# Swapping interface residues on a minibinder for a Desulfomicrobium helix-turn-helix protein

The starting design is an 86-residue minibinder that lays its second helix and fourth strand against a helix-turn-helix protein from Desulfomicrobium. Every structure and binding effect below is computed, and nothing has been measured.

Target sequence: MLELTKTLRTDGLVVISAAIPADRVDAVARAIVDAVEANIPADEVFPESTPGRVLAGARGLRGMTQAALAAVIGVHKSHISGMERGARPIGKGMAKKLGEALDMNWKVFLG

Starting binder: MKYRVRLESADASLEGSDLAIFKLFGDRPSRIEISLTKKRRRIVSPPSDDEDQLRAVVKMLRQMMQAKGISPSDEKDFDIRIIRID

Structure prediction before any mutation:
Amino acid sequence: MLELTKTLRTDGLVVISAAIPADRVDAVARAIVDAVEANIPADEVFPESTPGRVLAGARGLRGMTQAALAAVIGVHKSHISGMERGARPIGKGMAKKLGEALDMNWKVFLG
Amino acid sequence: MKYRVRLESADASLEGSDLAIFKLFGDRPSRIEISLTKKRRRIVSPPSDDEDQLRAVVKMLRQMMQAKGISPSDEKDFDIRIIRID
């Protein structure tokens, strides 16, 4: 029989304590975390991601403006904004230039 | 309003270079939970409120899964989740 104790802290949090077999600790710890955290499969939150949205996100992760990225690649800023909005496709050659400029795997910019 | 990206994978499937994706959120630390049995690893990103950045990271993780040859029939090797904060 598993014994659980619950101790209320002054900040309102509860400490749960139990003695469990060591080979069960990972499963128990994961179950506790999953019960407390509001986690959702990524496919449910982001079921569709266009290459343009991925590009905008990747550029933002590097802290670059559209103009800055355009300058590195040697294109007009409208080229970047067009790709991010989906008005301009991202071909393999352009994906490789973007990957080099952003220091990322270029394949993420292909559908 | 803010989210974290969580990757859970068999420990043998992840290499140190694979964790570089989580460093894209800057110098903020990622939370790493290492299995006591060393069979699975769970890595959780710093929080972000930028959906496009989150989309890009998820895409990078999916591309990493493909590059490692993970079979669709063994989906337990990679589990990508979004944790909603607040």

The binder's strand 4 pairs its backbone with target A38, I40 and A42. Helix 2 covers a largely nonpolar surface that includes target F46, V54, G57, L61 and V108. Other binder strands and a loop meet the charged target residues D26, R30, D34 and E37.

Each candidate is built on the running best and compared with it. All swaps are in the binder.

## Candidate 1: D52F and A67E

Both sit in helix 2, where D52 rests on target A56 and A67 has no steady partner. The predicted effect is strongly negative. No reliable pose emerges, so the contacts cannot show which swap is responsible.

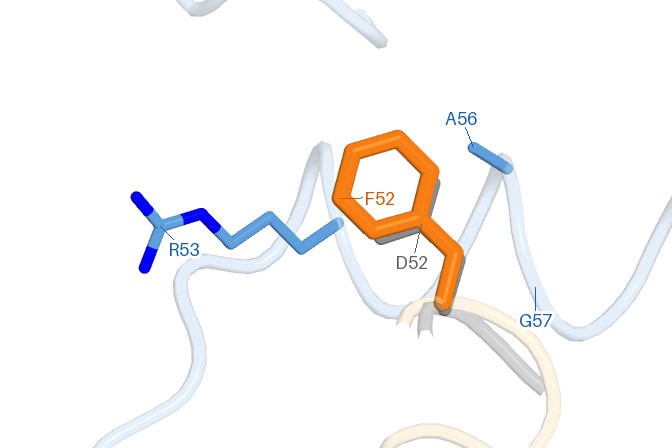
D52F near target R53, A56 and G57, with the old side chain gray, the new one orange and target residues blue. Here and below, any dashes link polar atoms that lie close in one sampled model; the text follows the consensus of the predictions, so the two can differ.

## Candidate 2: P29L and R55E

Loop residue P29 makes no lasting target contact. R55, in helix 2, packs against target F46 and R53 and hydrogen bonds to S49 and the E48 backbone. The result is a large predicted loss, with no dependable pose. R55E is the likelier cause, since it reverses the charge of a well-connected residue.

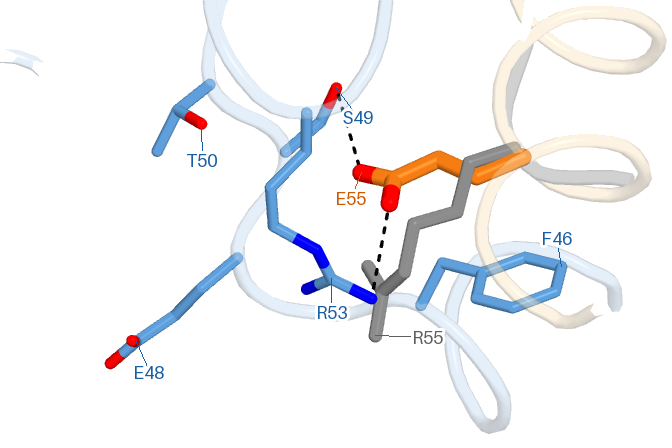
R55E with target F46, E48, S49, T50 and R53.

## Candidate 3: R42K and R55Y

R42, on strand 3, forms a salt bridge with target D34 close to R30, while R55 lies against target F46 and R53. The pair is predicted to be very harmful, and the binder's placement becomes uncertain. Tyrosine may be a poor stand-in for flexible arginine, but R42K could also contribute.

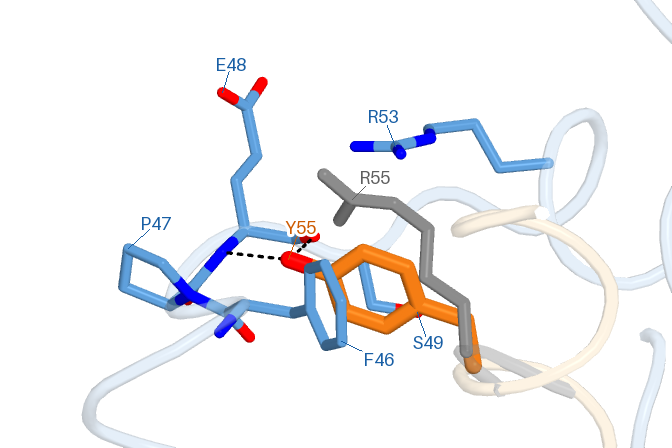
R55Y with target F46, P47, E48, S49 and R53.

## Candidate 4: R55E and R81V

R55 again gives up its arginine beside target F46. So does R81 on strand 4, which hydrogen bonds to target N39 and lies along N39, I40 and P41. This is predicted to destabilize the complex badly. No trustworthy pose remains, perhaps because the helix and strand are disturbed together.

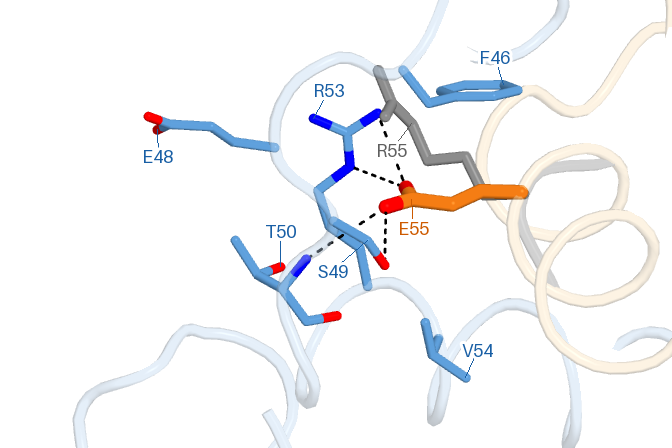
R55E among target F46, E48, S49, T50, R53 and V54.

## Candidate 5: R6Y and K59S

R6, on strand 1, pairs with target D34, and K59 in helix 2 packs against target V54 and V108. A large predicted loss follows, without a settled pose. Tyrosine cannot make the salt bridge and serine lacks lysine's long greasy stem, so either could matter.

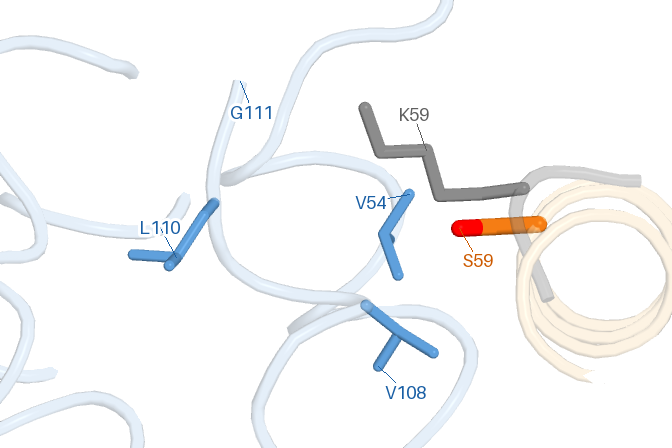
K59S with target V54, V108, L110 and G111.

## Candidate 6: I83W and R84W

On strand 4, I83 touches target E37 and N39, and R84 pairs its backbone with target A38. The predicted effect is sharply negative. Two adjacent tryptophans may crowd the strand pairing, though there is no reliable pose to check.

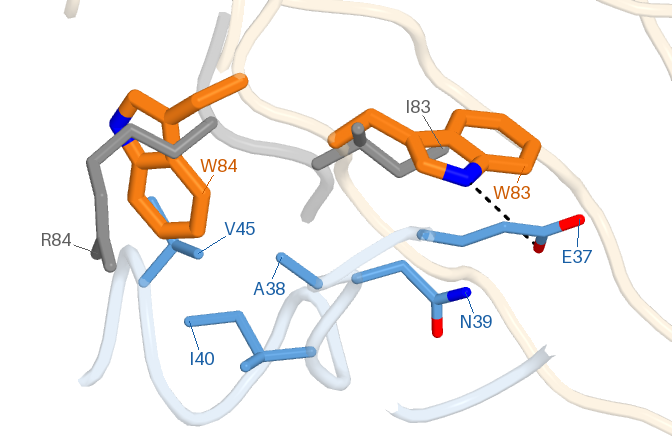
I83W and R84W beside target E37, A38, N39, I40 and V45.

## Candidate 7: A67E

A67, the helix 2 alanine with no steady partner, now changes alone. The swap is predicted to be helpful and joins the running best.

E67 hydrogen bonds to target N105 and forms a salt bridge with K107, while binder I83 loses touch with target N39. The longer, polar side chain apparently reaches groups that alanine cannot. This also casts suspicion on D52F in candidate 1.

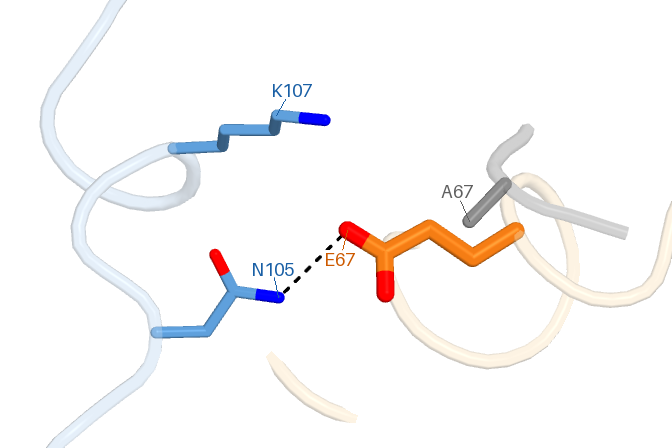
A67E with target N105 and K107.

## Candidate 8: E67N

The glutamate bonded to target N105 and K107 becomes a shorter, neutral asparagine. Predicted binding is essentially unchanged, and E67 stays.

N67 only grazes target N105, and binder D52 comes off target A56. The salt bridge therefore seems dispensable, and the contacts don't fully explain why the two polar residues do equally well.

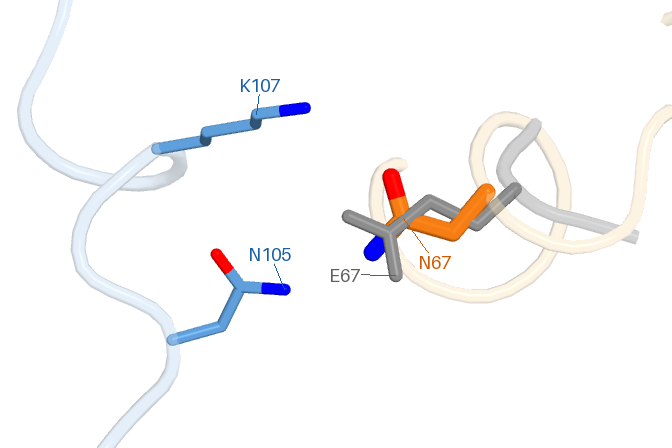
E67N with target N105 and K107.

## Candidate 9: K38E and R62K

Loop residue K38 has no steady target contact, and R62 in helix 2 pairs with target D43. Together the swaps give a predicted gain, and both are carried forward.

E38 forms a salt bridge with target R30, and K62 keeps the one with D43. Binder R40 no longer sits close to the like-charged target R30, although binder L36 leaves target V25. Better charge matching around R30 is a plausible reason, but neither swap is tested alone.

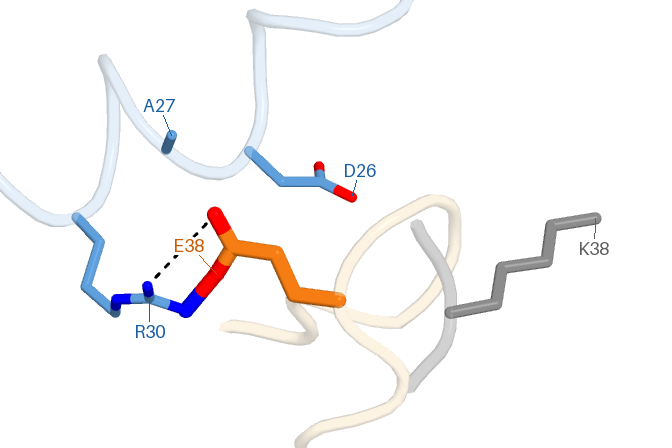
K38E near target D26, A27 and R30, with the old binder laid onto the new pose.

## Candidate 10: E51K and I82L

E51, in helix 2, touches target F46. I82, on strand 4, pairs with the backbone of target I40 and packs against A42, V45 and F46. The combination is predicted to stabilize the complex and becomes the running best.

K51 still touches F46, and L82 keeps all of isoleucine's partners except A42. Binder D52 now lies against target R53, and binder L36 regains target V25. Binder R55 trades its hydrogen bond to target S49 for one to T50, and its charge moves away from R53. This subtle repacking may be the benefit, though the credit cannot be divided.

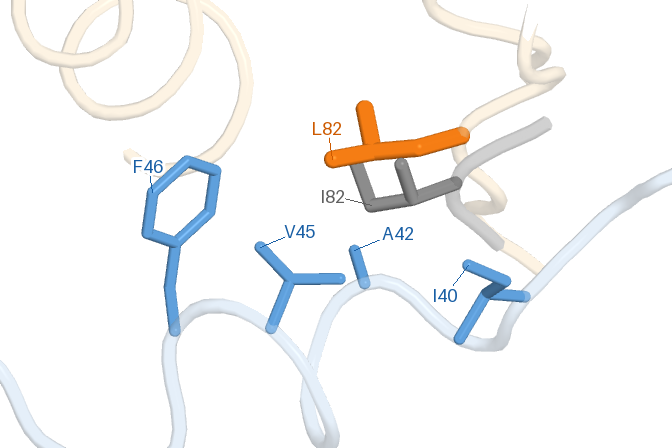
I82L with target I40, A42, V45 and F46.

## Candidate 11: R55E

R55 now packs against target F46, R53 and V54 and hydrogen bonds to T50. Replacing it alone brings a large predicted loss.

E55 keeps F46, bonds to target S49 and even forms a salt bridge with target R53. However, it lets go of T50 and V54, and binder D52 loses its own salt bridge with R53 and its packing on R53 and A56. Arginine's reach and the network around it seem to be worth more than the new charge pair.

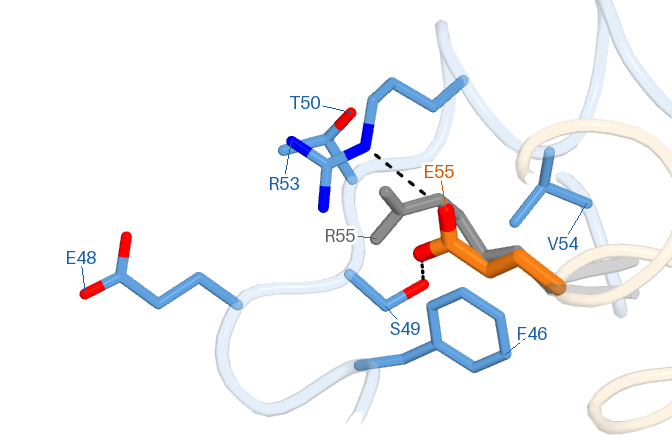
R55E with target F46, E48, S49, T50, R53 and V54.

## Candidate 12: D52F and Q53E

D52 pairs with target R53 and rests on A56, while its neighbor Q53 lies across target G57, G60 and L61. The predicted effect is strongly negative.

F52 keeps the packing but cannot form the salt bridge, and E53 touches only L61. Binder R55 also shifts its charge back toward target R53. Losing the acid at 52 could hurt, as could putting one against the glycine-rich target helix.

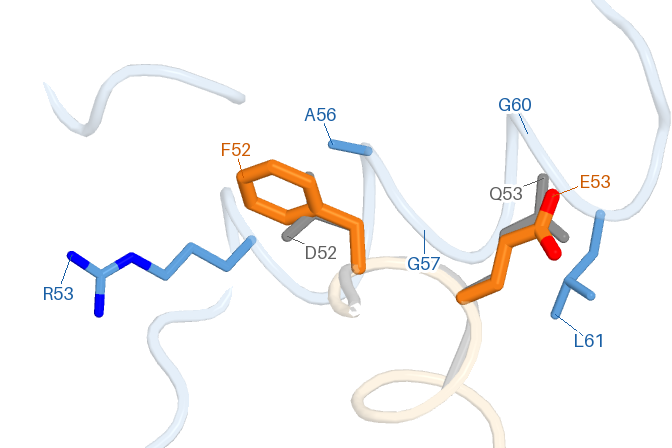
D52F and Q53E with target R53, A56, G57, G60 and L61.

## Candidate 13: P29L

This loop proline has no lasting contact with the target. Leucine is predicted to be harmless but no better, so P29 stays. L29 finds no partner either, which supports R55E as the problem in candidate 2.

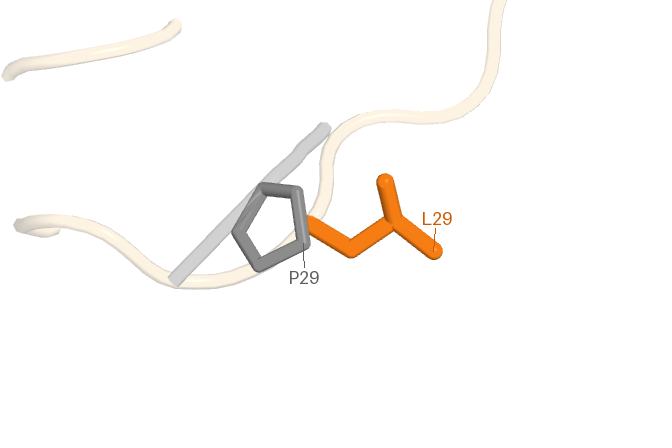
P29L, with no target residue close enough to draw.

## Candidate 14: S13A and R55E

S13 is a loop residue without a steady partner, whereas R55 contacts target F46, T50, R53 and V54. The pair is predicted to be very harmful, and no convincing pose is found. R55E probably suffices to explain this, given candidate 11.

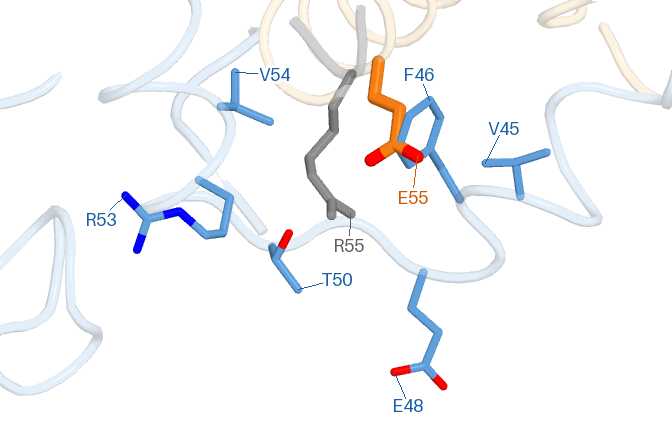
R55E, laid onto the earlier design's pose, with target V45, F46, E48, T50, R53 and V54.

## Candidate 15: D52N and L82R

D52 holds the salt bridge with target R53. L82 pairs with target I40 and packs against V45 and F46. These swaps are predicted to destabilize the complex severely.

The pose shifts. N52 keeps its packing without the charge pair, and R82 merely brushes target E37 and I40, its backbone pairing gone. Binder R6 loses target E37, and binder L24 loses target L61. A charged side chain probably suits the greasy V45/F46 patch poorly, though D52N may share the blame.

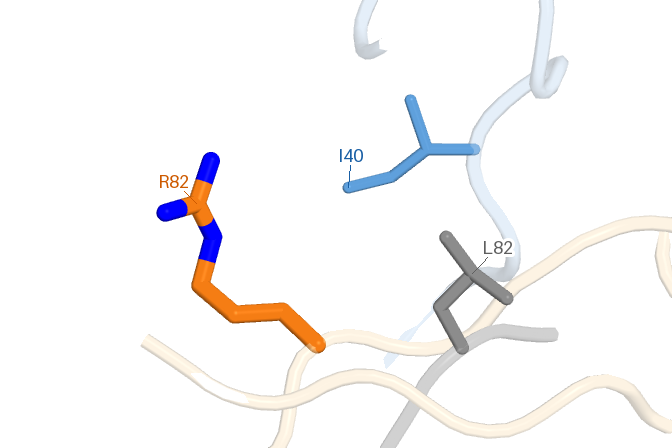
L82R beside target I40, with the old binder laid onto the new pose.

## Candidate 16: Q53E and R81V

Q53 covers target G57, G60 and L61, and R81 hydrogen bonds to target N39 while lying along N39, I40 and P41. The outcome is a large predicted loss.

E53 again retains only L61, and V81 keeps the packing but not the hydrogen bond. The binder loop at S35, T37 and E38 also loosens from target D26. Both swaps remove contacts, so either may be at fault.

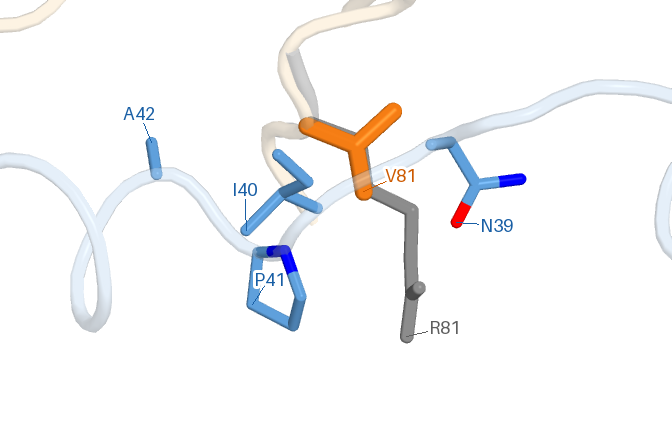
R81V with target N39, I40, P41 and A42.

## Candidate 17: I80F

I80, on strand 4, both packs against target A42 and pairs with its backbone. Phenylalanine here has a strongly negative predicted effect.

The backbone bond survives, but the packing goes. Farther off, binder L24 loses target L61, and binder S35 and T37 lose contacts with target D26. The ring may fit poorly enough to unsettle the wider interface.

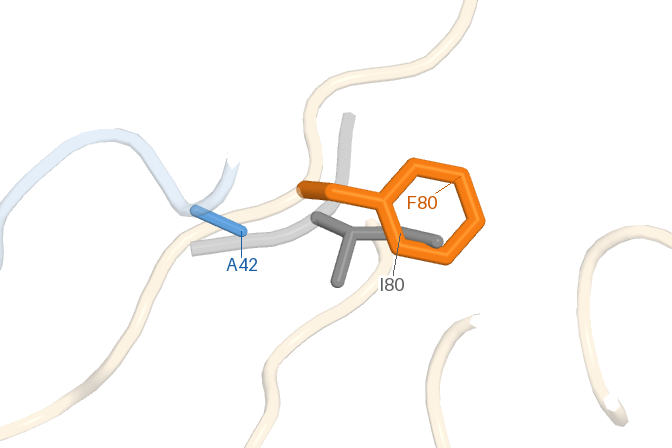
I80F beside target A42.

## Candidate 18: D52F and I83V

D52 contacts target R53 and A56, and I83 touches target E37. The pair is predicted to be very harmful.

F52 keeps only its packing on R53, and V83 touches target N39 instead of E37. Binder R55 and R40 move close to the like-charged target R53 and R30, respectively. Losing the aspartate is a likely cause, although position 52 never changes alone.

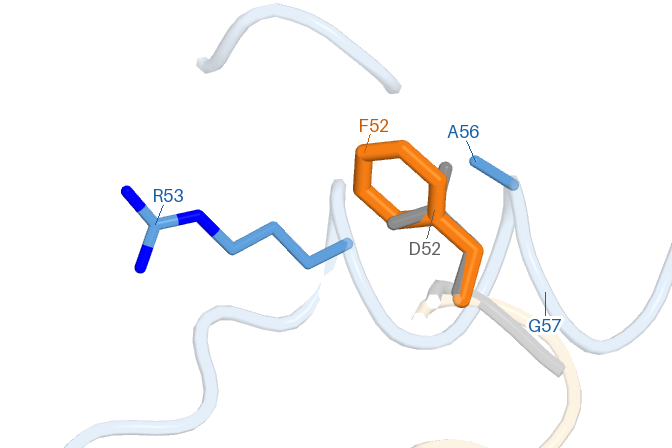
D52F with target R53, A56 and G57.

## The overall best design

Candidate 10 is the best overall, carrying K38E, E51K, R62K, A67E and I82L. It shows a large predicted gain over the start, and its interface is modelled with confidence.

Final binder: MKYRVRLESADASLEGSDLAIFKLFGDRPSRIEISLTEKRRRIVSPPSDDKDQLRAVVKMLKQMMQEKGISPSDEKDFDIRLIRID

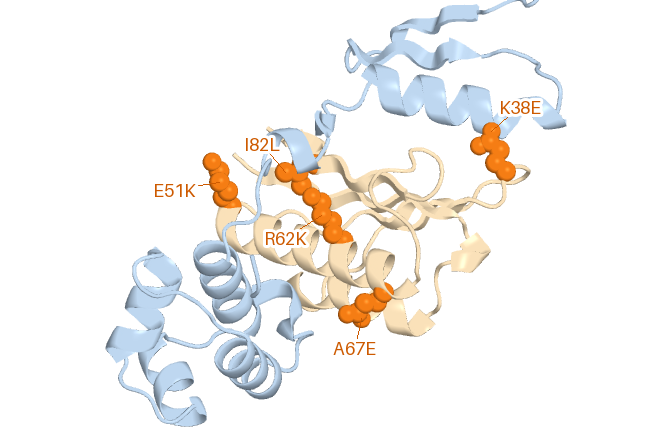
The final complex, with the target pale blue, the binder pale orange and the side chains that differ from the start as orange spheres.

## What this target wants from a binder

The predictions favor a strand paired with target A38, I40 and A42, with aliphatic side chains at binder positions 80 and 82. Isoleucine suits 80, and leucine or isoleucine fits against target V45 and F46 from 82.

On helix 2, they favor arginine at 55, reaching across target F46, R53 and V54. Less certainly, because these only change alongside other swaps, they favor aspartate at 52 for target R53, neutral glutamine at 53 and a long side chain at 59. The same caveat applies to arginine at 81 on the strand.

Around the rim, the best model places bases at binder 6, 42 and 62 opposite target D34, E37 and D43, and an acid at 38 opposite target R30. Glutamate or asparagine serves at 67, near target N105.

The clearest swaps to avoid are R55E and I80F, each predicted to be very harmful alone. Arginine at 82, phenylalanine at 52, glutamate at 53 and paired tryptophans at 83 and 84 also appear only in candidates with large predicted losses.